A glutamate on one helix of the target lies in the midst of the site, where the starting antibody meets it with both an arginine and a tyrosine. The target is a tRNA methyltransferase from Vulcanibacillus modesticaldus, or possibly one domain of it. All structures and effects on binding described here come from computational prediction, not from experiment.

The target sequence is: MNSKLNPITRKFVNQRINTITPAELINLANQYHIPLSIEEAVNIIRILRKEKINIANKHQIMRLIKKIEKVVPPKTFKKIINLLKQF

The starting Fv is: VH: EVQLQQSGPGLVKPSQTLSLTCAISGDSISGAIILWNWIRQSPSRGLEWLGRTYYISRWRNDYAVSVKSRITINPDTSKNQFSLQLNSVTPEDTAVYYCARSAYEEVGGNLSGGMDVWGQGTMVTVSS VL: QAVVTQPASVSGSPGQSITISCTGTSSDVRDFLYVSWYQQHPGKAPKLIIYEVSNRPSGISYRFSGSKSGNTASLTISGLQAEDEANYYCSSSGSRPSFGGGTKVTVL

Folding the sequences together gives this model.
């Protein structure tokens, strides 16, 4: 889905995912009605900062999603996955 | 250097409200990804986290389930302080109360939530 | 309810190494991701000595080390000294911090 975005949108999304802070992630998630605790946001960012992310790399994204599953509640993870399907 | 200075009465009668203040020097209460905690300690319960306040676009609170119905933690940005109010106290609330800072920094090694700065402690006795 | 448990006491002789365990009681691994250790001498506030399982804050002796395996974290004090006699608390977090019951370290 997100790998089919036009090149300009893909570049913008890549910049955001590689630079987003825990506070920005909490605010962004609130906009989509996905409340994150500060610990959950920090853990997600720690995962995202271990490597440079390219959203066109489906194997990388799937691996990152599996790691995120382990640091958020199942209900929260389901909301994240449903949101990601829309993009 | 960040320092936390506590104040408040050490004796509170049952059914009344326990009220404490923690003054911050060397840091701003409004600092990004800084959490301001209250903890208490008694011989019967050891260290018990009570709650925290922090600012992310708005002031937010997290409270321990055990005290959630009775606790309020408020920031006071003009005085660079935060407070604890615990309603309807009983003798089981007798403890040494501490304020403490924890921080999550995006750069460097402090993405831990560990409490790295503590107030001096306030002994609060709940007794008739 | 404590999310983590610790032994009530541990003792050792000067120069020895001792280890204090901190065991998670929840089946949810998220409740045991962050482990910190605090040292508290009588009449003093707790002092952070280990954060994120194994990291030492600035000014903490390298004699203090931390590790984790499964749902058990460990604090090791090497080269035990009289000043190490204190209470030691682990803490874990998920969405809320939780402290262990504390371990009294006695230096014989």
């Amino acid at each position: 889905m997100n790998s089919k975005l036009n090149p300009i949108t893909r570049k913008f999304v890549n910049q955001r995912i590689n630079t987003i802070t825990p506070a920005e992630l909490i605010n962004l998630a609130n906009q989509y009605h996905i409340p994150l605790s500060i610990e959950e946001a920090v853990n997600i960012i720690r995962i995202l900062r271990k490597e440079k992310i390219n959203i066109a790399n489906k194997h990388q994204i799937m691996r990152l999603i599996k790691k995120i599953e382990k640091v958020v509640p199942p209900k929260t993870f389901k909301k994240i996955i449903n949101l990601l399907k829309q993009f | 250097e960040v320092q936390l200075q506590q104040s408040g009465p050490g004796l509170v009668k049952p059914s009344q409200t326990l009220s404490l203040t923690c003054a911050i020097s060397g840091d701003s209460i409004s600092g990004a990804i800084i959490l301001w905690n209250w903890i208490r300690q008694s011989p019967s319960r050891g260290l018990e986290w009570l709650g925290r306040t922090y600012y992310i676009s708005r002031w937010r609170n997290d409270y321990a389930v055990s005290v959630k119905s009775r606790i309020t933690i408020n920031p006071d940005t003009s005085k660079n302080q935060f407070s604890l109010q615990l309603n309807s106290v009983t003798p089981e609330d007798t403890a040494v109360y501490y304020c403490a800072r924890s921080a999550y920094e995006e750069v460097g090694g402090n993405l831990s939530g560990g409490m790295d700065v503590w107030g001096q402690g306030t002994m609060v006795t709940v007794s008739s | 309810q404590a999310v983590v448990t610790q032994p009530a006491s541990v003792s050792g002789s000067p120069g020895q190494s001792i280890t204090i365990s901190c065991t998670g009681t929840s089946s949810d691994v998220r409740d045991f991701l962050y482990v910190s250790w605090y040292q508290q001498h009588p009449g003093k506030a707790p002092k952070l000595i280990i954060y994120e399982v194994s990291n030492r804050p600035s000014g903490i002796s390298y004699r203090f080390s931390g590790s984790k395996s499964g749902n058990t974290a460990s604090l090791t004090i090497s080269g035990l000294q009289a000043e190490d006699e204190a209470n030691y608390y682990c803490s874990s977090s998920g969405s809320r911090p939780s402290f262990g019951g504390g371990t009294k370290v006695t230096v014989l």

Numbering runs sequentially along each chain. The glutamate is target Glu39, which forms a salt bridge with heavy Arg52 and a hydrogen bond with heavy Tyr104. Beside it, target Ile38 and Val42 offer nonpolar surface, while target Asn43 and Arg46 meet light Tyr34. Arg46 also pairs with light Glu52. On one flank, heavy CDR-H2 touches target Ala23, Ile26 and Asn27; on the other, light Arg30 lies along target Lys70 to Pro73. Each candidate is made from the incumbent, the best design so far, and compared with it.

The first candidate combines light Phe32Leu and Tyr34Trp in CDR-L1. Phe32 has no steady target contact, while Tyr34 packs against and hydrogen-bonds to target Asn43 and Arg46. Predicted affinity increases, and both mutations are carried forward. Trp34 keeps a hydrogen bond to Asn43 and extends its packing to Val42. Light Ser93 gains a hydrogen bond to Glu39, though light Arg30 loses one to the Val72 backbone. The broader indole plausibly covers more of the helix, but Leu32, despite making no steady contact, may contribute indirectly.

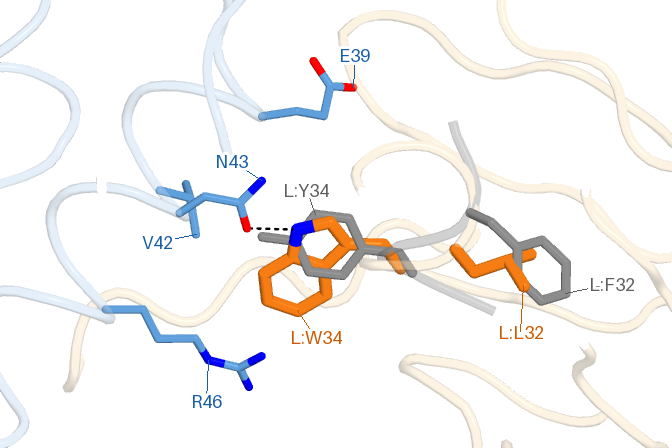
Light Tyr34Trp and Phe32Leu near target Glu39, Val42, Asn43 and Arg46, with old side chains gray, new ones orange and target residues blue. Here and below, any dashes link polar atoms that lie close in one sampled model; the text counts only contacts that most of the models share.

In CDR-L3, light Ser93Asp and Gly94Phe replace the serine bonded to target Glu39 and a glycine that grazes Ser37, Glu39 and Glu40. This candidate is predicted to bind worse. Phe94 reaches target Val71 and light Arg30 regains its backbone bond, but Asp93 hardly meets Glu39. A carboxylate beside another carboxylate is a likely liability, as is the loss of glycine's flexibility.

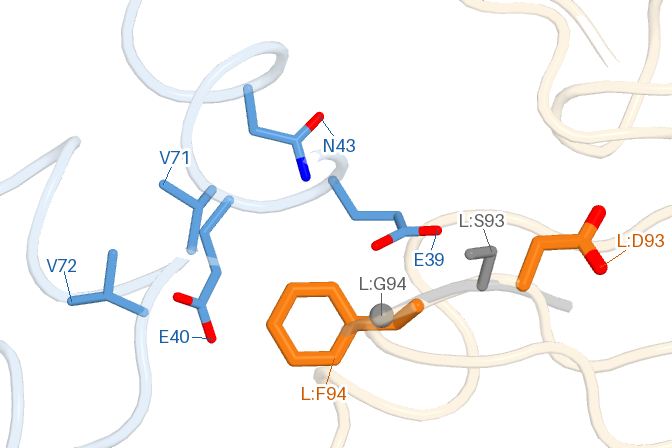
Light Gly94Phe and Ser93Asp with target Glu39, Glu40, Asn43, Val71 and Val72.

Heavy Tyr54Ile comes paired with light Ser95Ala. In the incumbent, Tyr54 rests on target Ile38, and Ser95 lightly brushes Ser37, Glu39 and Glu40. Predicted affinity decreases sharply. The model finds no reliable placement for the antibody, so there are no new contacts to read. A short, branched isoleucine may fill the ring's place poorly, although this pair alone cannot assign blame.

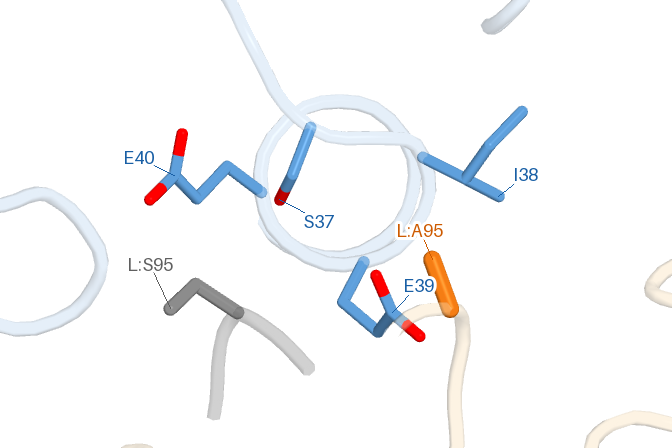
Light Ser95Ala laid onto the earlier design's pose, beside target Ser37, Ile38, Glu39 and Glu40.

Heavy Ile33Val shortens a side chain that just reaches target Ala23, and heavy Arg52Phe replaces the salt-bridge partner of Glu39. The pair is far inferior by the score, and its binding geometry is uncertain. Phenylalanine cannot compensate a carboxylate's charge, which makes the loss of Arg52 the more probable cause, though neither mutation is tested alone.

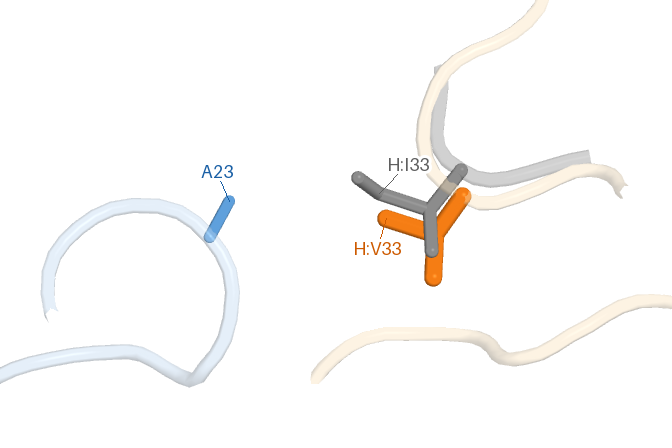
Heavy Ile33Val laid onto the earlier design's pose, near target Ala23.

The next candidate carries light Arg30Val and Ser93Arg. Arg30 spans target Lys70, Val71, Val72 and Pro73, and Ser93 bonds to Glu39. Together the mutations are expected to reduce affinity. Val30 reaches only Val71, and Arg93 scarcely touches Glu39 despite its opposite charge. Valine seems too short to cover the flank, and arginine may be too long to engage the glutamate from the serine's position.

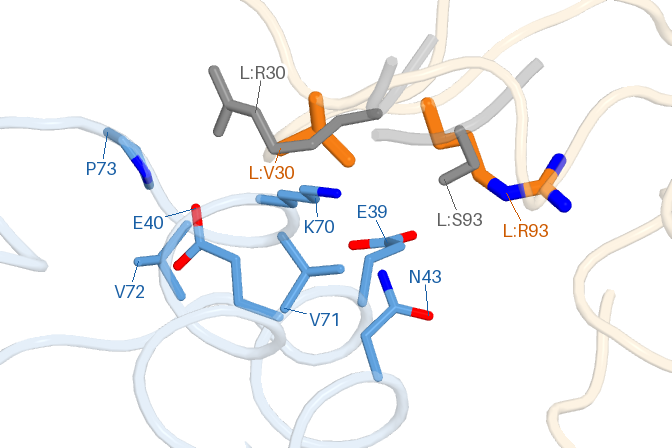
Light Arg30Val and Ser93Arg with target Glu39, Asn43 and Lys70 through Pro73.

Light Arg30Ile alters the same flank contact, this time with heavy Asn110Trp, at a CDR-H3 position that only skims target Val42 and Arg46. The candidate is inferior by the score. Trp110 finds target Pro22 and Ile45, and light Leu32 meets Lys70 and Val71, but Ile30 has no steady contact. Light Trp34 loses Asn43, light Ser93 loses its hydrogen bond, and heavy Asp62 comes close to the like-charged Glu39. The new packing apparently fails to repay the disturbance at the center.

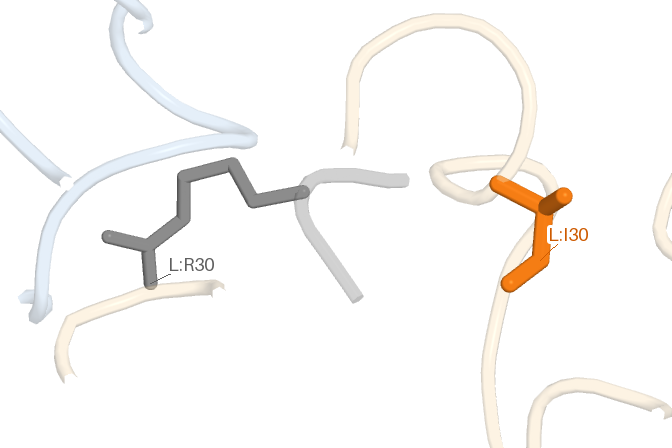
Light Arg30Ile, with the old binder laid onto the new pose and no target residue close enough to be drawn.

Light Leu33Tyr enlarges a residue lying against target Val71, while light Ser93Thr adds a methyl group to the serine at Glu39. Predicted affinity decreases. Tyr33 keeps Val71 and adds Asn43, yet Thr93 makes only marginal contact with Glu39. Threonine has a hydroxyl too, but its branching may prevent the orientation that serine adopts.

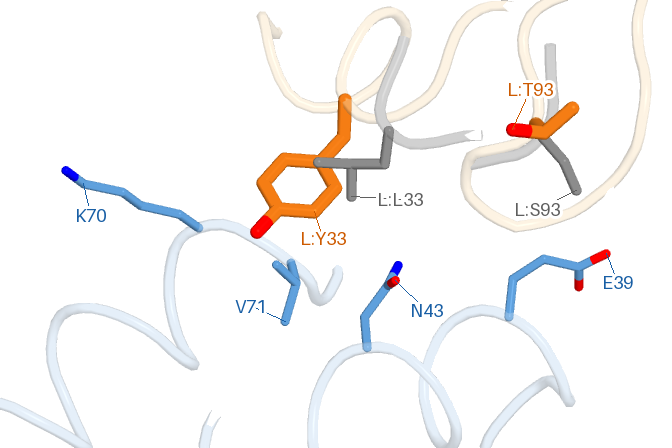
Light Leu33Tyr and Ser93Thr with target Glu39, Asn43, Lys70 and Val71.

Heavy Tyr54Arg, made alone, exchanges the ring on target Ile38 for a long, charged side chain. The candidate is predicted to bind much worse, and no dependable pose emerges. Here the effect belongs to one position. A guanidinium group is probably a poor partner for this nonpolar spot, and the ring may also support the shape of CDR-H2.

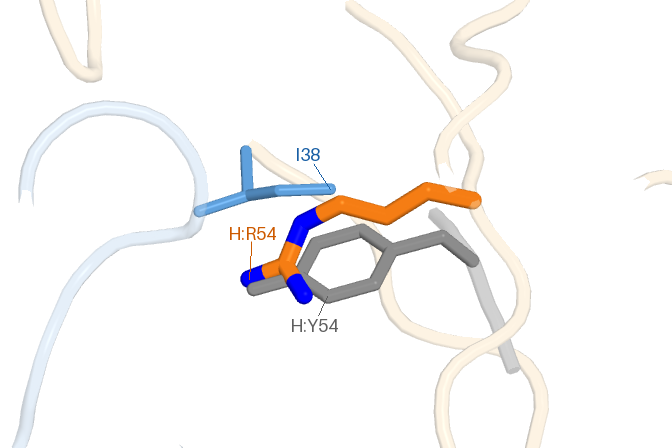
Heavy Tyr54Arg beside target Ile38.

Light Ser93Thr and Ser95Ala now appear together, changing the serine bonded to target Glu39 and the one at the fringe of Ser37 to Glu40. They are expected to reduce affinity. Both new residues merely graze Glu39, so threonine again fails to reproduce the hydrogen bond. Since a pose survives with Ala95, the earlier collapse more likely arose from heavy Tyr54Ile.

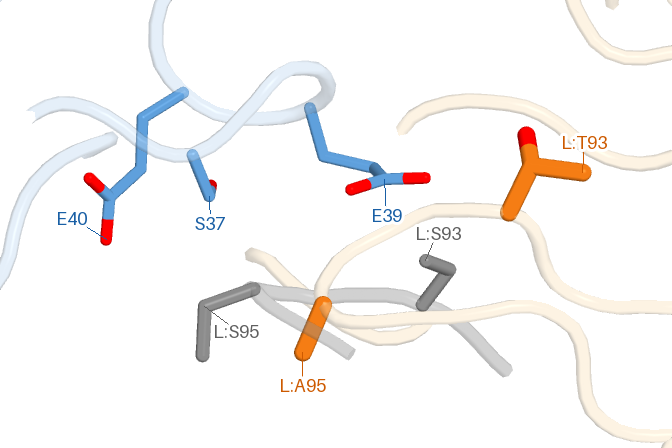
Light Ser95Ala and Ser93Thr with target Ser37, Glu39 and Glu40.

Heavy Tyr54Leu offers target Ile38 another side chain in place of the ring, and light Arg96Asn replaces a residue in faint contact with Glu39. This candidate is predicted to bind worse. Leu54 still packs on Ile38, but Asn96 has no steady contact. Heavy Leu111 gains Arg46, while heavy Leu35 loses Ile38, light Arg30 loses Lys70 and light Ser93 loses its bond to Glu39. With leucine, isoleucine and arginine all appearing in inferior candidates, the tyrosine's flat shape may matter beyond simple hydrophobicity.

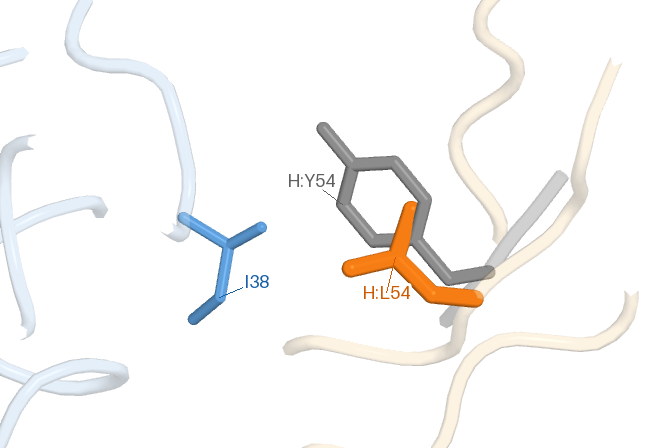
Heavy Tyr54Leu beside target Ile38.

The single mutation heavy Ile56Asn puts an amide where isoleucine packs against target Ala23. Predicted affinity falls steeply. Asn56 hydrogen-bonds to target Asn30 and the Leu36 backbone, but the pose shifts: light Arg30 leaves Lys70 and Val71, and light Trp34 loses its bond to Asn43. The nonpolar contact seems to help hold the whole antibody in register, a role the new hydrogen bonds do not fill.

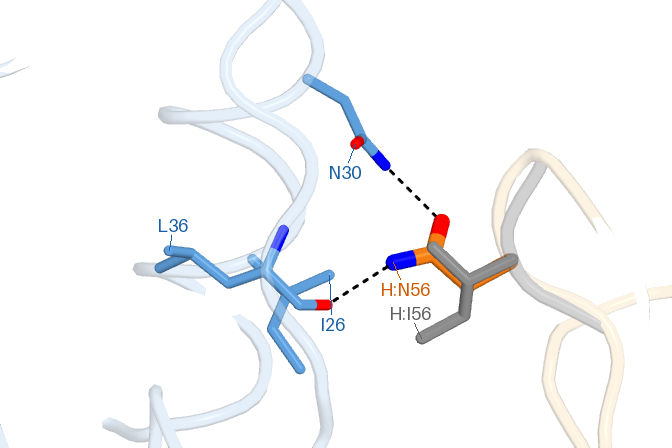
Heavy Ile56Asn, with the old binder laid onto the new pose, near target Ile26, Asn30 and Leu36.

In CDR-H3, heavy Tyr104Phe and Ser112Leu each remove a hydroxyl. In the incumbent, Tyr104 packs on target Val42 and Ser112 has no steady contact. The candidate is superior by the score and becomes the incumbent. Phe104 touches Pro22, Ile38 and Val42, and Leu112 settles against Ile38, Glu39 and Val42. Both changes plausibly suit this largely nonpolar patch, though their shares cannot be separated here.

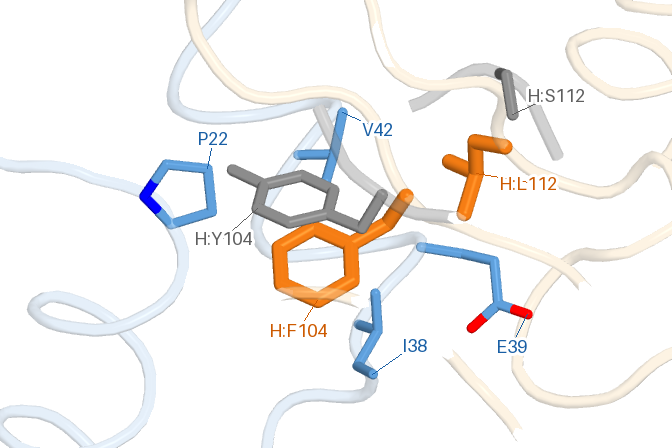
Heavy Tyr104Phe and Ser112Leu with target Pro22, Ile38, Glu39 and Val42.

Light Trp34Phe shrinks a ring that now covers target Glu39, Val42, Asn43 and Arg46 and hydrogen-bonds to Asn43. Predicted affinity is essentially unchanged, and the incumbent keeps its tryptophan. Phe34 gives up the hydrogen bond and Arg46 but retains the remaining packing, while heavy Glu106 loses Pro22 and heavy Leu112 loses Val42. Aromatic coverage of the helix therefore appears to matter more than the bond to Asn43.

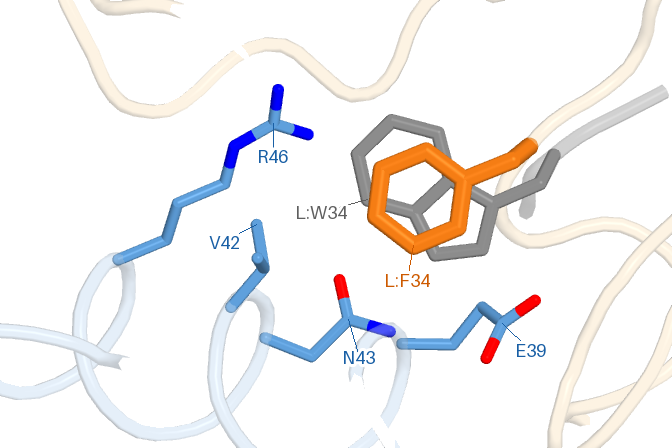
Light Trp34Phe with target Glu39, Val42, Asn43 and Arg46.

Heavy Phe104Tyr and light Trp34Tyr restore the original tyrosines, one at target Pro22, Ile38 and Val42, the other along Glu39 to Arg46. The double reversion is predicted to bind worse. Tyr104 touches the same residues as phenylalanine, whereas Tyr34 keeps Asn43 and Arg46 but loses Glu39 and Val42. Reduced coverage at light 34 or an unpaired hydroxyl at heavy 104 could each be responsible.

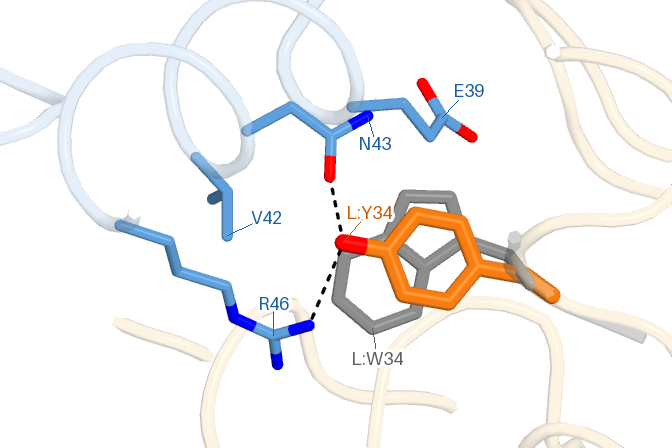
Light Trp34Tyr with target Glu39, Val42, Asn43 and Arg46.

Heavy Phe104Tyr is then combined with light Trp34Phe, changing the same rings on the nonpolar patch and the adjoining helix face. Predicted affinity decreases. Tyr104 loses target Ile38, and Phe34 keeps the tryptophan's packing without its hydrogen bond. Heavy Glu106 and Leu112 again lose Pro22 and Val42, respectively. Because Trp34Phe alone is neutral, the comparison points to Phe104Tyr, whose hydroxyl is probably costly to bury here.

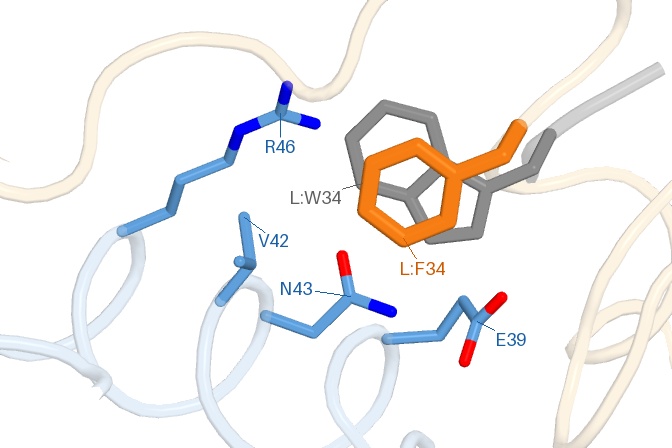
Light Trp34Phe, in the candidate also carrying heavy Phe104Tyr, with target Glu39, Val42, Asn43 and Arg46.

Heavy Glu105Lys reverses the charge of a residue that forms a salt bridge with target Arg46. The mutation is expected to enhance affinity and is carried forward. Lys105 has no steady target contact. Heavy Ile33 gains Ile38, Phe104 gains Glu39 and Leu111 gains Arg46, while Glu106 loses Pro22 and Leu112 loses Glu39 and Val42. These contacts do not clearly explain the gain. The salt bridge may be dispensable because light Glu52 also pairs with Arg46, leaving CDR-H3 free to resettle.

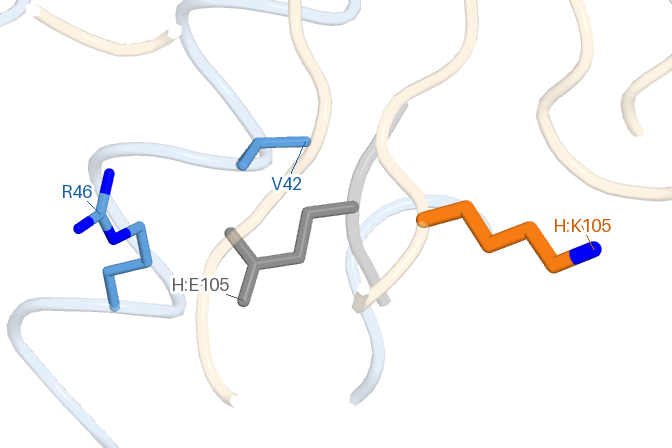
Heavy Glu105Lys with target Val42 and Arg46.

This candidate is the best overall, carrying light Phe32Leu and Tyr34Trp with heavy Tyr104Phe, Glu105Lys and Ser112Leu. It is predicted to bind far better than the starting design, and its modelled interface is of moderate confidence.

The final Fv is: VH: EVQLQQSGPGLVKPSQTLSLTCAISGDSISGAIILWNWIRQSPSRGLEWLGRTYYISRWRNDYAVSVKSRITINPDTSKNQFSLQLNSVTPEDTAVYYCARSAFKEVGGNLLGGMDVWGQGTMVTVSS VL: QAVVTQPASVSGSPGQSITISCTGTSSDVRDLLWVSWYQQHPGKAPKLIIYEVSNRPSGISYRFSGSKSGNTASLTISGLQAEDEANYYCSSSGSRPSFGGGTKVTVL

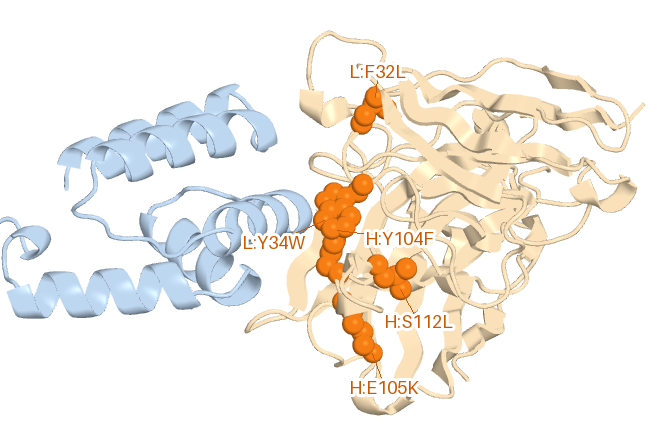
The whole final complex, with the target pale blue, the binder pale orange and side chains that differ from the start as orange spheres.

The predictions favor a binder centered on the target helix from Ile38 to Arg46. Glu39 is best served by arginine at heavy 52 and a small serine at light 93, although replacements at both were only tried alongside other mutations. Ile38 and Val42 favor nonpolar cover, with phenylalanine at heavy 104, possibly helped by leucine at heavy 112, and tyrosine retained at heavy 54. The face bearing Asn43 takes tryptophan or phenylalanine at light 34. Arg46 keeps its partner in light Glu52, while lysine is preferred to glutamate at heavy 105.

On the flanks, the predictions favor nonpolar isoleucine at heavy 56 against target Ala23 and a long arginine at light 30 along Lys70 to Pro73. They argue against an amide at heavy 56, a positive charge at heavy 54, a hydroxyl on the heavy 104 ring, short branched residues at light 30, and larger or charged residues at light 93.